User: Which surface of the target does this 94-residue minibinder cover? The target is the UPF0102 protein EHR08_14525 from Leptospira.

Target: MRKKTDLGRSGEDLAAEFLDSLGHTILFRNFRKSFGELDIISLENDSLHCSEVKTWDMRSGFHPLECFHETKRKRMRKVYYYLLKEVPAFCHLTPSFNLIHITEKKEVRFYSSIF

Starting binder: NRQIQKMGAFLRVLIQWVEIVMGKLGMEKEFKKIKKRYDKIMKAIENGADPKYTRRLLKKLARIIYKAAKEILKYPGYEGFAEIVKNFYDMVMN

Co-folded model of the target and the binder:
Amino acid sequence: MRKKTDLGRSGEDLAAEFLDSLGHTILFRNFRKSFGELDIISLENDSLHCSEVKTWDMRSGFHPLECFHETKRKRMRKVYYYLLKEVPAFCHLTPSFNLIHITEKKEVRFYSSIF
Amino acid sequence: NRQIQKMGAFLRVLIQWVEIVMGKLGMEKEFKKIKKRYDKIMKAIENGADPKYTRRLLKKLARIIYKAAKEILKYPGYEGFAEIVKNFYDMVMN
Repeated sequence: MRKKTDLGRSGEDLAAEFLDSLGHTILFRNFRKSFGELDIISLENDSLHCSEVKTWDMRSGFHPLECFHETKRKRMRKVYYYLLKEVPAFCHLTPSFNLIHITEKKEVRFYSSIF
Repeated sequence: NRQIQKMGAFLRVLIQWVEIVMGKLGMEKEFKKIKKRYDKIMKAIENGADPKYTRRLLKKLARIIYKAAKEILKYPGYEGFAEIVKNFYDMVMN
């Protein structure tokens, strides 16, 4: 019997833990504005990481990278530019826009700087 | 200490946002007190001070900033600032 509660953690929790293990400092989770959203915003050395977290059932045949059509990329960038206006110091950080794919087996696949 | 280093990295970003917000609200005196505590923490981290001592300093500063952020939330438009403050507070207290 397979229950989502058997693991006790969301895909986003797994993604945040993965980023933490890589040395990231998580600044925001589920950062939402009317003009866009980012699932995880984190800091690693001189890079500001803007990550989208996706979980897919492998049986659907859907490839994770297909989720980054132009509209989605624009909405993610709008959140990044909003943060630059609020915190000018972020301009010294290199942005990285990432996909974090959580497989059905709860394995984390990290695709950094995809756009 | 790895956790102390992460808290320091977070605080280095946060202190800049605190300065901007408090400057906009005429709280420069309050910020100067926060900055003194920040400088002491950064020096402790740089010098490799005892992690328990450094964590105590971090917890005290986190409480001060968190309390200030709750008052600042009485003004509209500071929800993002308050969110990052809470995230730092939770990181330090956990």

Advisor: Binder helices 1 and 4 cover a target strand carrying Thr25, Leu27 and Phe28, with the target's Asp20 on one side and its helical stretch from Glu86 to Phe90 on the other. All structures and binding effects here, however plausible, are computed rather than measured.

User: Call the best binder so far the parent sequence, and make each change on it. Would isoleucine 20 to leucine be a step backward?

Advisor: Yes, predicted binding worsens. Ile20, on binder helix 1, rests against target Pro88, while the mutant cannot be placed reliably. The two side chains are equal in size, so branching may matter.

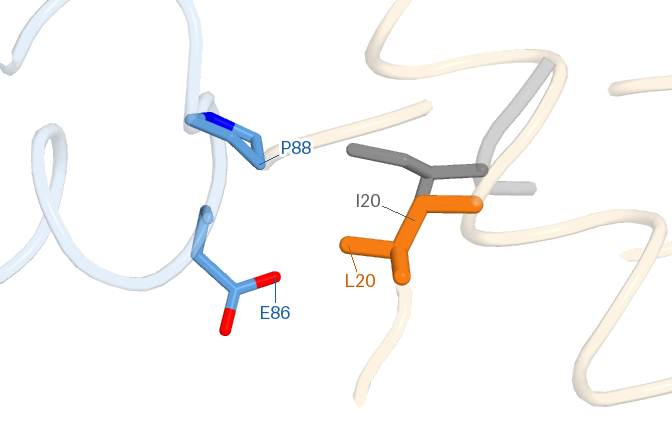
Isoleucine 20 to leucine, with the old side chain gray, the new one orange, and target Glu86 and Pro88 blue. Each close-up shows one of several predicted models, with close polar atoms joined by dashes; the text counts only contacts that most of the models share.

User: Does asparagine 87 to tyrosine impair binding?

Advisor: Yes, modelled binding is severely impaired. Asn87, on binder helix 4, hydrogen-bonds to the backbone of target Leu27. No dependable pose emerges with tyrosine, whose ring is probably too long to replace that compact amide.

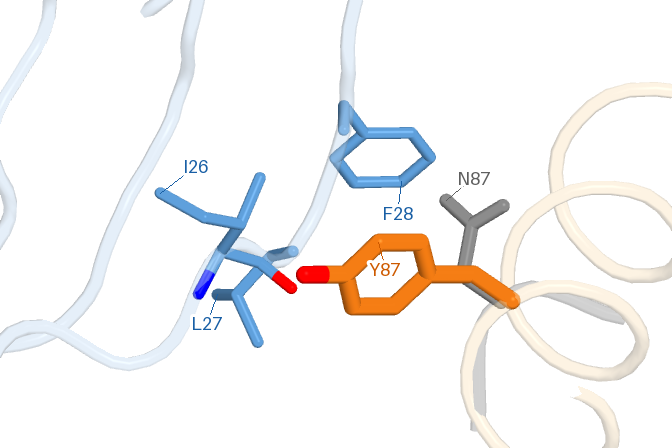
Asparagine 87 to tyrosine, overlaid on the parent's pose beside target Ile26, Leu27 and Phe28.

User: Does the arginine 2 to histidine mutant still hold onto the target as well?

Advisor: No, it is predicted to hold on less well. Binder Arg2, on helix 1, forms a salt bridge with target Asp20 and hydrogen-bonds to its backbone. Histidine, shorter and mostly neutral, likely cannot do both, though the mutant's placement is uncertain.

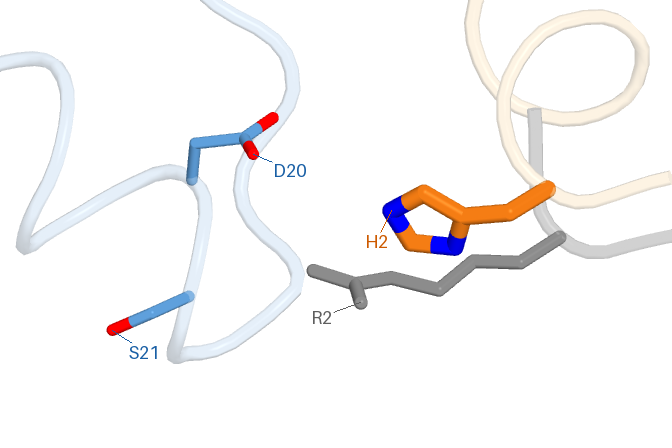
Arginine 2 to histidine, near target Asp20 and Ser21.

User: Up, down or flat: how does glutamate 83 to leucine, with methionine 91 to serine, affect binding?

Advisor: Far down, in the prediction. On binder helix 4, Glu83 lies against target Phe28, and Met91 against target Thr25. The mutant has no trustworthy pose, and neither change can be blamed alone.

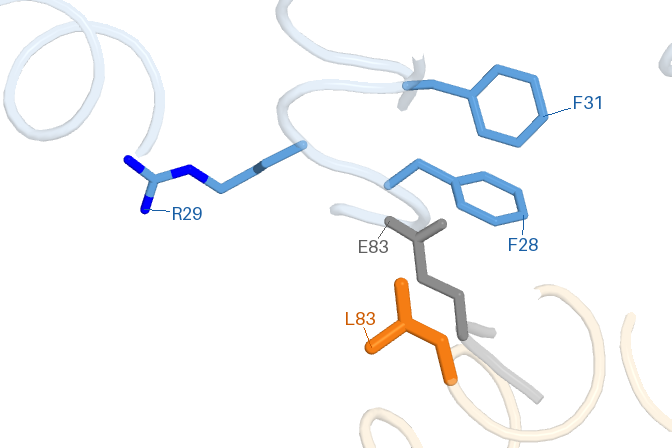
Glutamate 83 to leucine, near target Phe28, Arg29 and Phe31.

User: Is tryptophan 17 to alanine an upgrade over the parent sequence?

Advisor: Yes, a predicted upgrade, and it is carried forward. Trp17, on binder helix 1, contacts target Phe28, Glu86 and Val87, whereas alanine only grazes Val87 and Ala89. Binder Ile20 now reaches target Ala89, and binder Gly80 makes a backbone hydrogen bond to target Glu86, although binder Glu79 also approaches that like charge. Removing the bulky ring may let the helices settle closer.

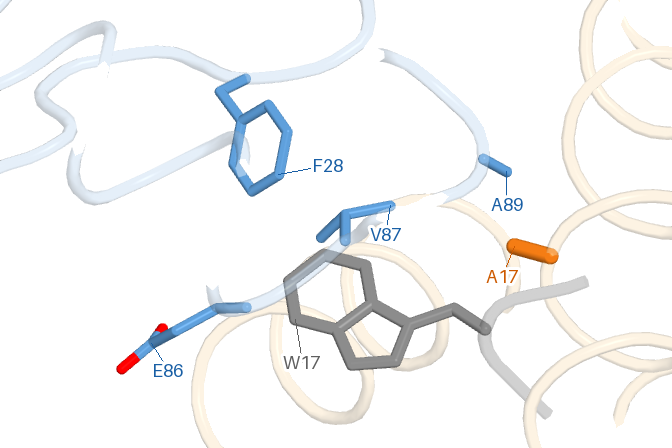
Tryptophan 17 to alanine, with target Phe28, Glu86, Val87 and Ala89.

User: Would lysine 6 to histidine, with phenylalanine 10 to glutamate, be a step backward?

Advisor: Yes, a large one for predicted binding. On binder helix 1, Lys6 forms a salt bridge with target Asp20, and Phe10 covers target Thr25 and Leu27. The mutant's pose is unresolved. Losing a charge pair and putting an acid against leucine could both contribute.

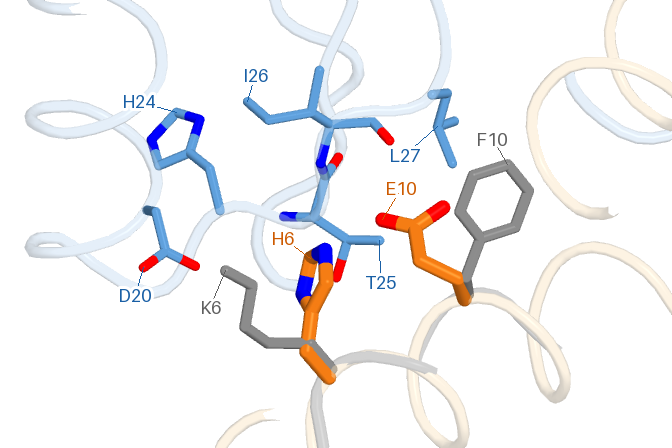
Lysine 6 to histidine and phenylalanine 10 to glutamate, overlaid on the parent's pose near target Asp20, Thr25 and Leu27.

User: Does phenylalanine 10 to serine, on its own, impair binding?

Advisor: Yes, computed binding suffers badly, and no convincing pose remains. Small, polar serine presumably cannot cover target Thr25 and Leu27 as the ring does.

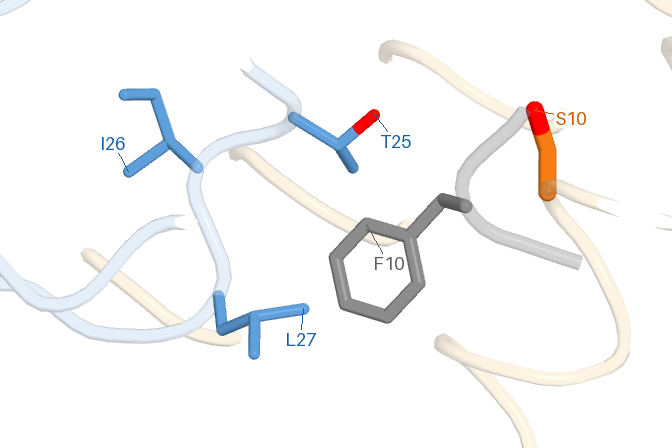
Phenylalanine 10 to serine, with target Thr25, Ile26 and Leu27.

User: Does the isoleucine 84 to tryptophan mutant hold on as well as before?

Advisor: No, it is expected to hold on far less well. Ile84, on binder helix 4, nestles among target Leu27, Phe28 and Phe90. Tryptophan gives no reliable pose, perhaps because its rigid rings overfill this hydrophobic space.

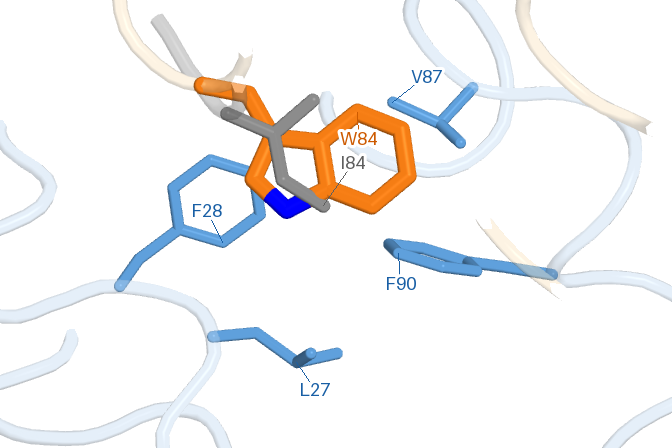
Isoleucine 84 to tryptophan, among target Leu27, Phe28, Val87 and Phe90.

User: Up, down or flat for valine 13 to methionine?

Advisor: Predicted binding goes down. Val13, on binder helix 1, touches target Leu27, Leu43 and Phe90. Methionine keeps Phe90 but trades the other two for target Ala89 and Leu93, and the binder shifts. Despite new hydrogen bonds elsewhere, binder Phe10 loses target Thr25 and binder Ile20 loses target Ala89, suggesting that the longer chain unseats its neighbours.

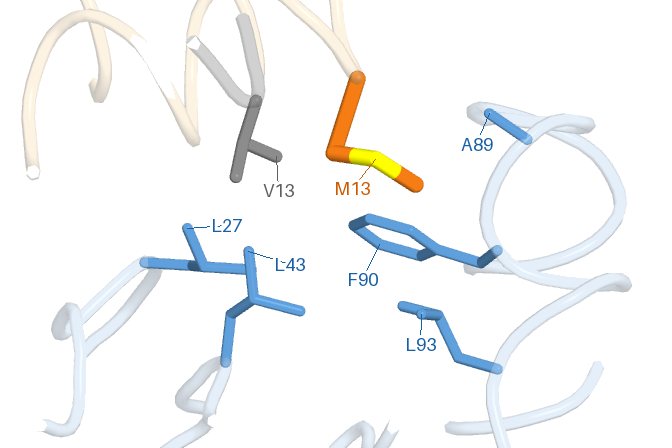
Valine 13 to methionine, with target Leu27, Leu43, Ala89, Phe90 and Leu93.

User: Is glycine 80 to valine an upgrade over the parent sequence?

Advisor: Yes, a large predicted upgrade, and it joins Ala17 in the parent sequence. Gly80, on binder helix 4, offers only a backbone hydrogen bond to target Glu86. Valine fits against target Phe28, Phe31, Tyr82 and Glu86, probably filling an aromatic hollow. Binder Glu79 no longer sits close to target Glu86, which may also help, though binder Arg2 loses its salt bridge.

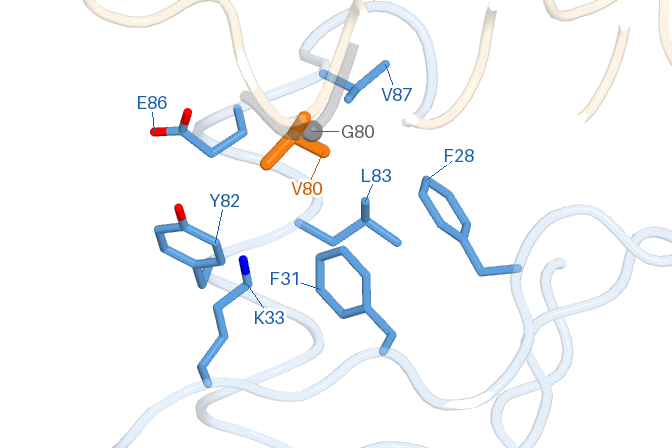
Glycine 80 to valine, with target Phe28, Phe31, Tyr82 and Glu86.

User: Would glutamine 16 to lysine be a step backward?

Advisor: No, the prediction is more like standing still, so glutamine stays. Gln16, on binder helix 1, only brushes target Ala89 and His92. Lysine lies against His92 and hydrogen-bonds to it, and binder Arg2 regains its salt bridge. Such polar contacts may do little more than replace water.

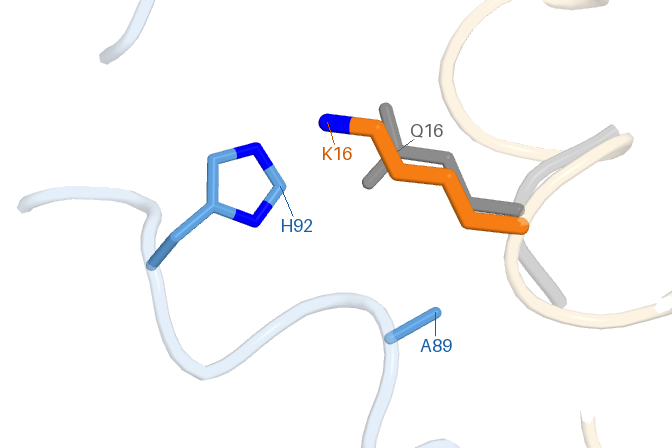
Glutamine 16 to lysine, beside target Ala89 and His92.

User: Does alanine 9 to isoleucine, with glutamate 83 to tryptophan, impair binding?

Advisor: Yes, predicted binding is greatly impaired. Ala9, on binder helix 1, skims target Thr25 and Leu43, while isoleucine presses on Leu43. Binder Trp83 keeps target Phe28 and adds Arg29 and Phe31. These added contacts don't explain the loss, and either change could be responsible.

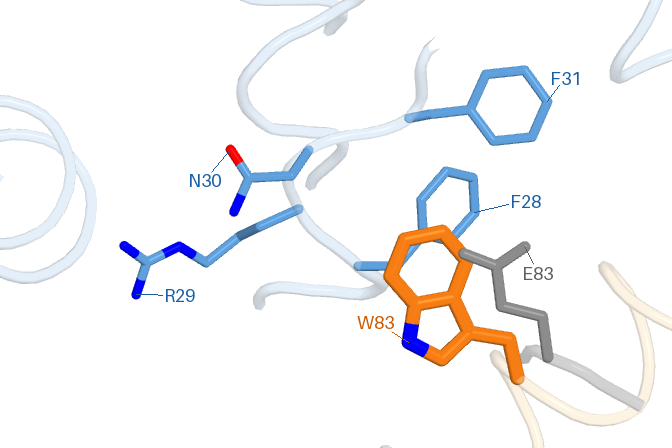
Glutamate 83 to tryptophan, with target Phe28, Arg29 and Phe31.

User: With lysine 6 to arginine and alanine 17 to tyrosine, does the binder still hold on as well?

Advisor: Yes, about as well by prediction, and neither change is kept. Arginine preserves lysine's contacts with target Asp20 and Gly23, adding Thr25 and the His24 backbone. Tyrosine, unlike alanine, leans on target Glu86 and Val87 and hydrogen-bonds to the Glu86 backbone. However, binder Ile20 loses target Ala89 and binder Ile84 loses target Phe90, so gains and losses may cancel.

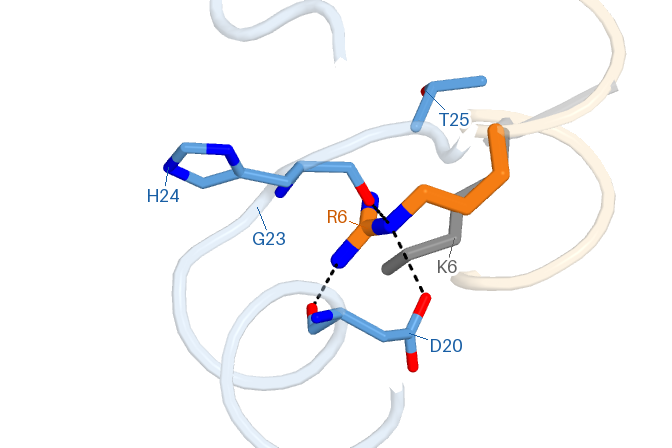
Lysine 6 to arginine, with target Asp20, Gly23, His24 and Thr25.

User: Does valine 13 to tyrosine send binding up or down, or leave it flat?

Advisor: Down, as modelled. Tyrosine retains valine's contacts with target Leu43 and Phe90 and reaches Leu93, but binder Ile20 loses target Ala89. As with methionine, extra bulk may lift part of helix 1 away.

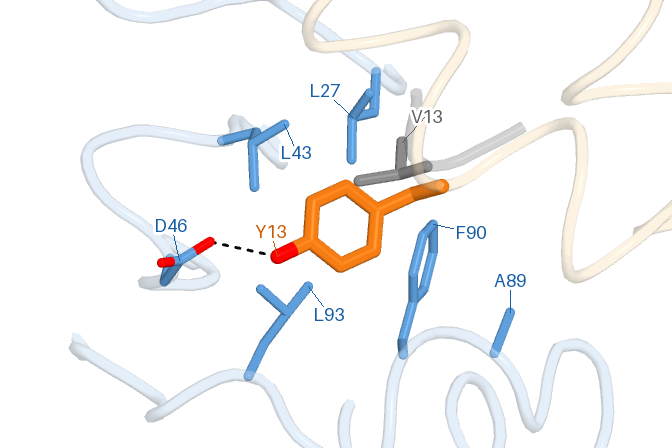
Valine 13 to tyrosine, near target Leu43, Ala89, Phe90 and Leu93.

User: Is alanine 17 to leucine an upgrade over the parent sequence?

Advisor: No, it's a steep predicted downgrade. Where alanine makes only glancing contact, leucine presses on target Val87 and Phe90. Binder Val80 and Ile84 lose target Phe31 and Phe90 respectively, and binder Lys6 loses its hydrogen bond to the target's Asp20 backbone. Leucine's branched shape may crowd helix 4. Size alone seems insufficient, since tyrosine is tolerated alongside binder Arg6.

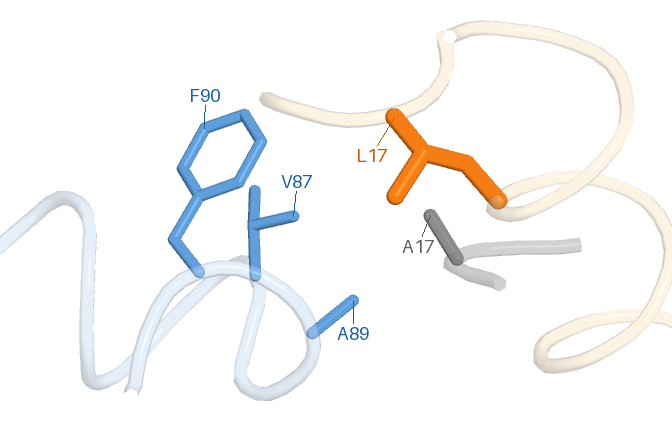
Alanine 17 to leucine, with target Val87, Ala89 and Phe90.

User: Would isoleucine 84 to histidine be a step backward?

Advisor: Yes, computed binding worsens sharply. Both side chains touch target Phe28 and Phe90, so the contacts alone don't explain it. Burying histidine's polar nitrogens against these nonpolar rings is probably costly.

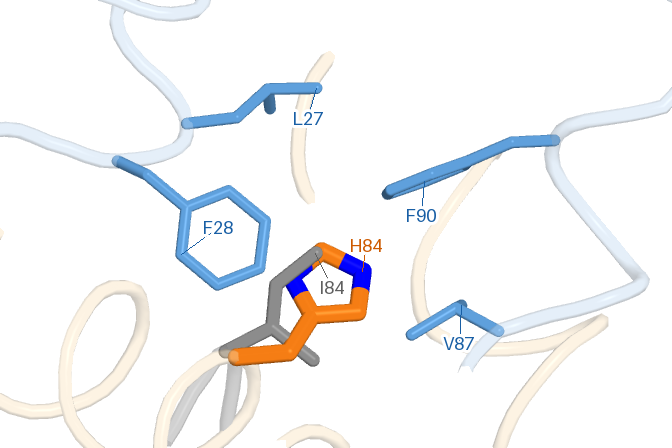
Isoleucine 84 to histidine, among target Leu27, Phe28, Val87 and Phe90.

User: Does phenylalanine 10 to valine impair binding?

Advisor: Yes, heavily, according to the prediction. Valine still meets target Thr25 and Leu27, and contacts appear elsewhere, including binder Met91 on target Thr25. Together with serine, this suggests that the site needs the ring's breadth as well as its hydrophobicity.

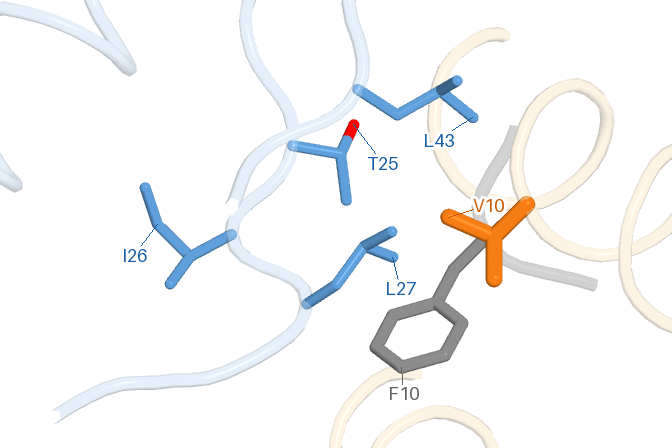
Phenylalanine 10 to valine, with target Thr25, Leu27 and Leu43.

User: With lysine 6 to asparagine and isoleucine 84 to methionine, does the binder hold on as well as before?

Advisor: Yes, it is predicted to hold on even better, and both changes are kept. Asparagine trades lysine's salt bridge for hydrogen bonds to target Asp20 and Thr25. Binder Arg2 regains its salt bridge with Asp20 and reaches target Gly23 and the His24 backbone. Methionine keeps isoleucine's contacts with target Phe28 and Phe90, perhaps fitting them more flexibly. Neither change can take the credit alone.

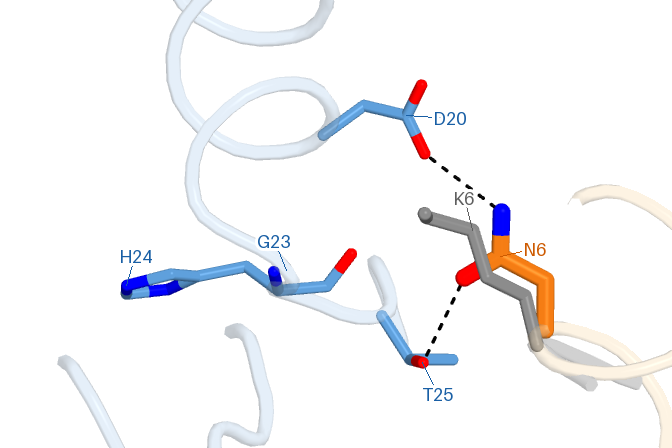
Lysine 6 to asparagine, with target Asp20, Gly23, His24 and Thr25.

User: Which design ranks best overall?

Advisor: The one combining tryptophan 17 to alanine, glycine 80 to valine, lysine 6 to asparagine and isoleucine 84 to methionine. Its predicted binding is far better than the starting binder's, and its interface is modelled with confidence.

Final binder: NRQIQNMGAFLRVLIQAVEIVMGKLGMEKEFKKIKKRYDKIMKAIENGADPKYTRRLLKKLARIIYKAAKEILKYPGYEVFAEMVKNFYDMVMN

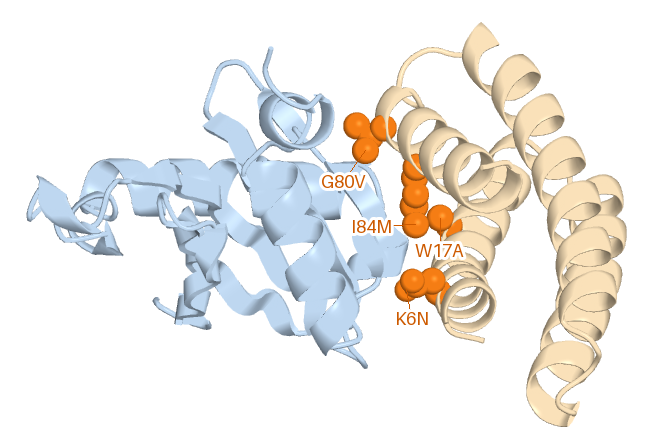
The final complex, with the target pale blue, the binder pale orange, and side chains that differ from the start as orange spheres.

User: What does this target want from a binder?

Advisor: The predictions favor a closely fitted hydrophobic centre. That means phenylalanine at binder position 10 over target Thr25 and Leu27, compact valine at 13 against target Leu43 and Phe90, and valine at 80 among target Phe28, Phe31 and Tyr82. Binder position 84 suits methionine or isoleucine against target Phe28 and Phe90, position 20 prefers isoleucine to leucine, and alanine serves well at 17.

Around that centre, they favor polar anchors: binder Asn87 on the target's Leu27 backbone, and binder Arg2 with a hydrogen-bonding side chain at 6 near target Asp20.

They argue against shrinking binder position 10, enlarging 13, and placing leucine or tryptophan at 17, histidine or tryptophan at 84, or tyrosine at 87. Hydrophobic replacements for binder Glu83 are suspect too, although they appear only in paired changes.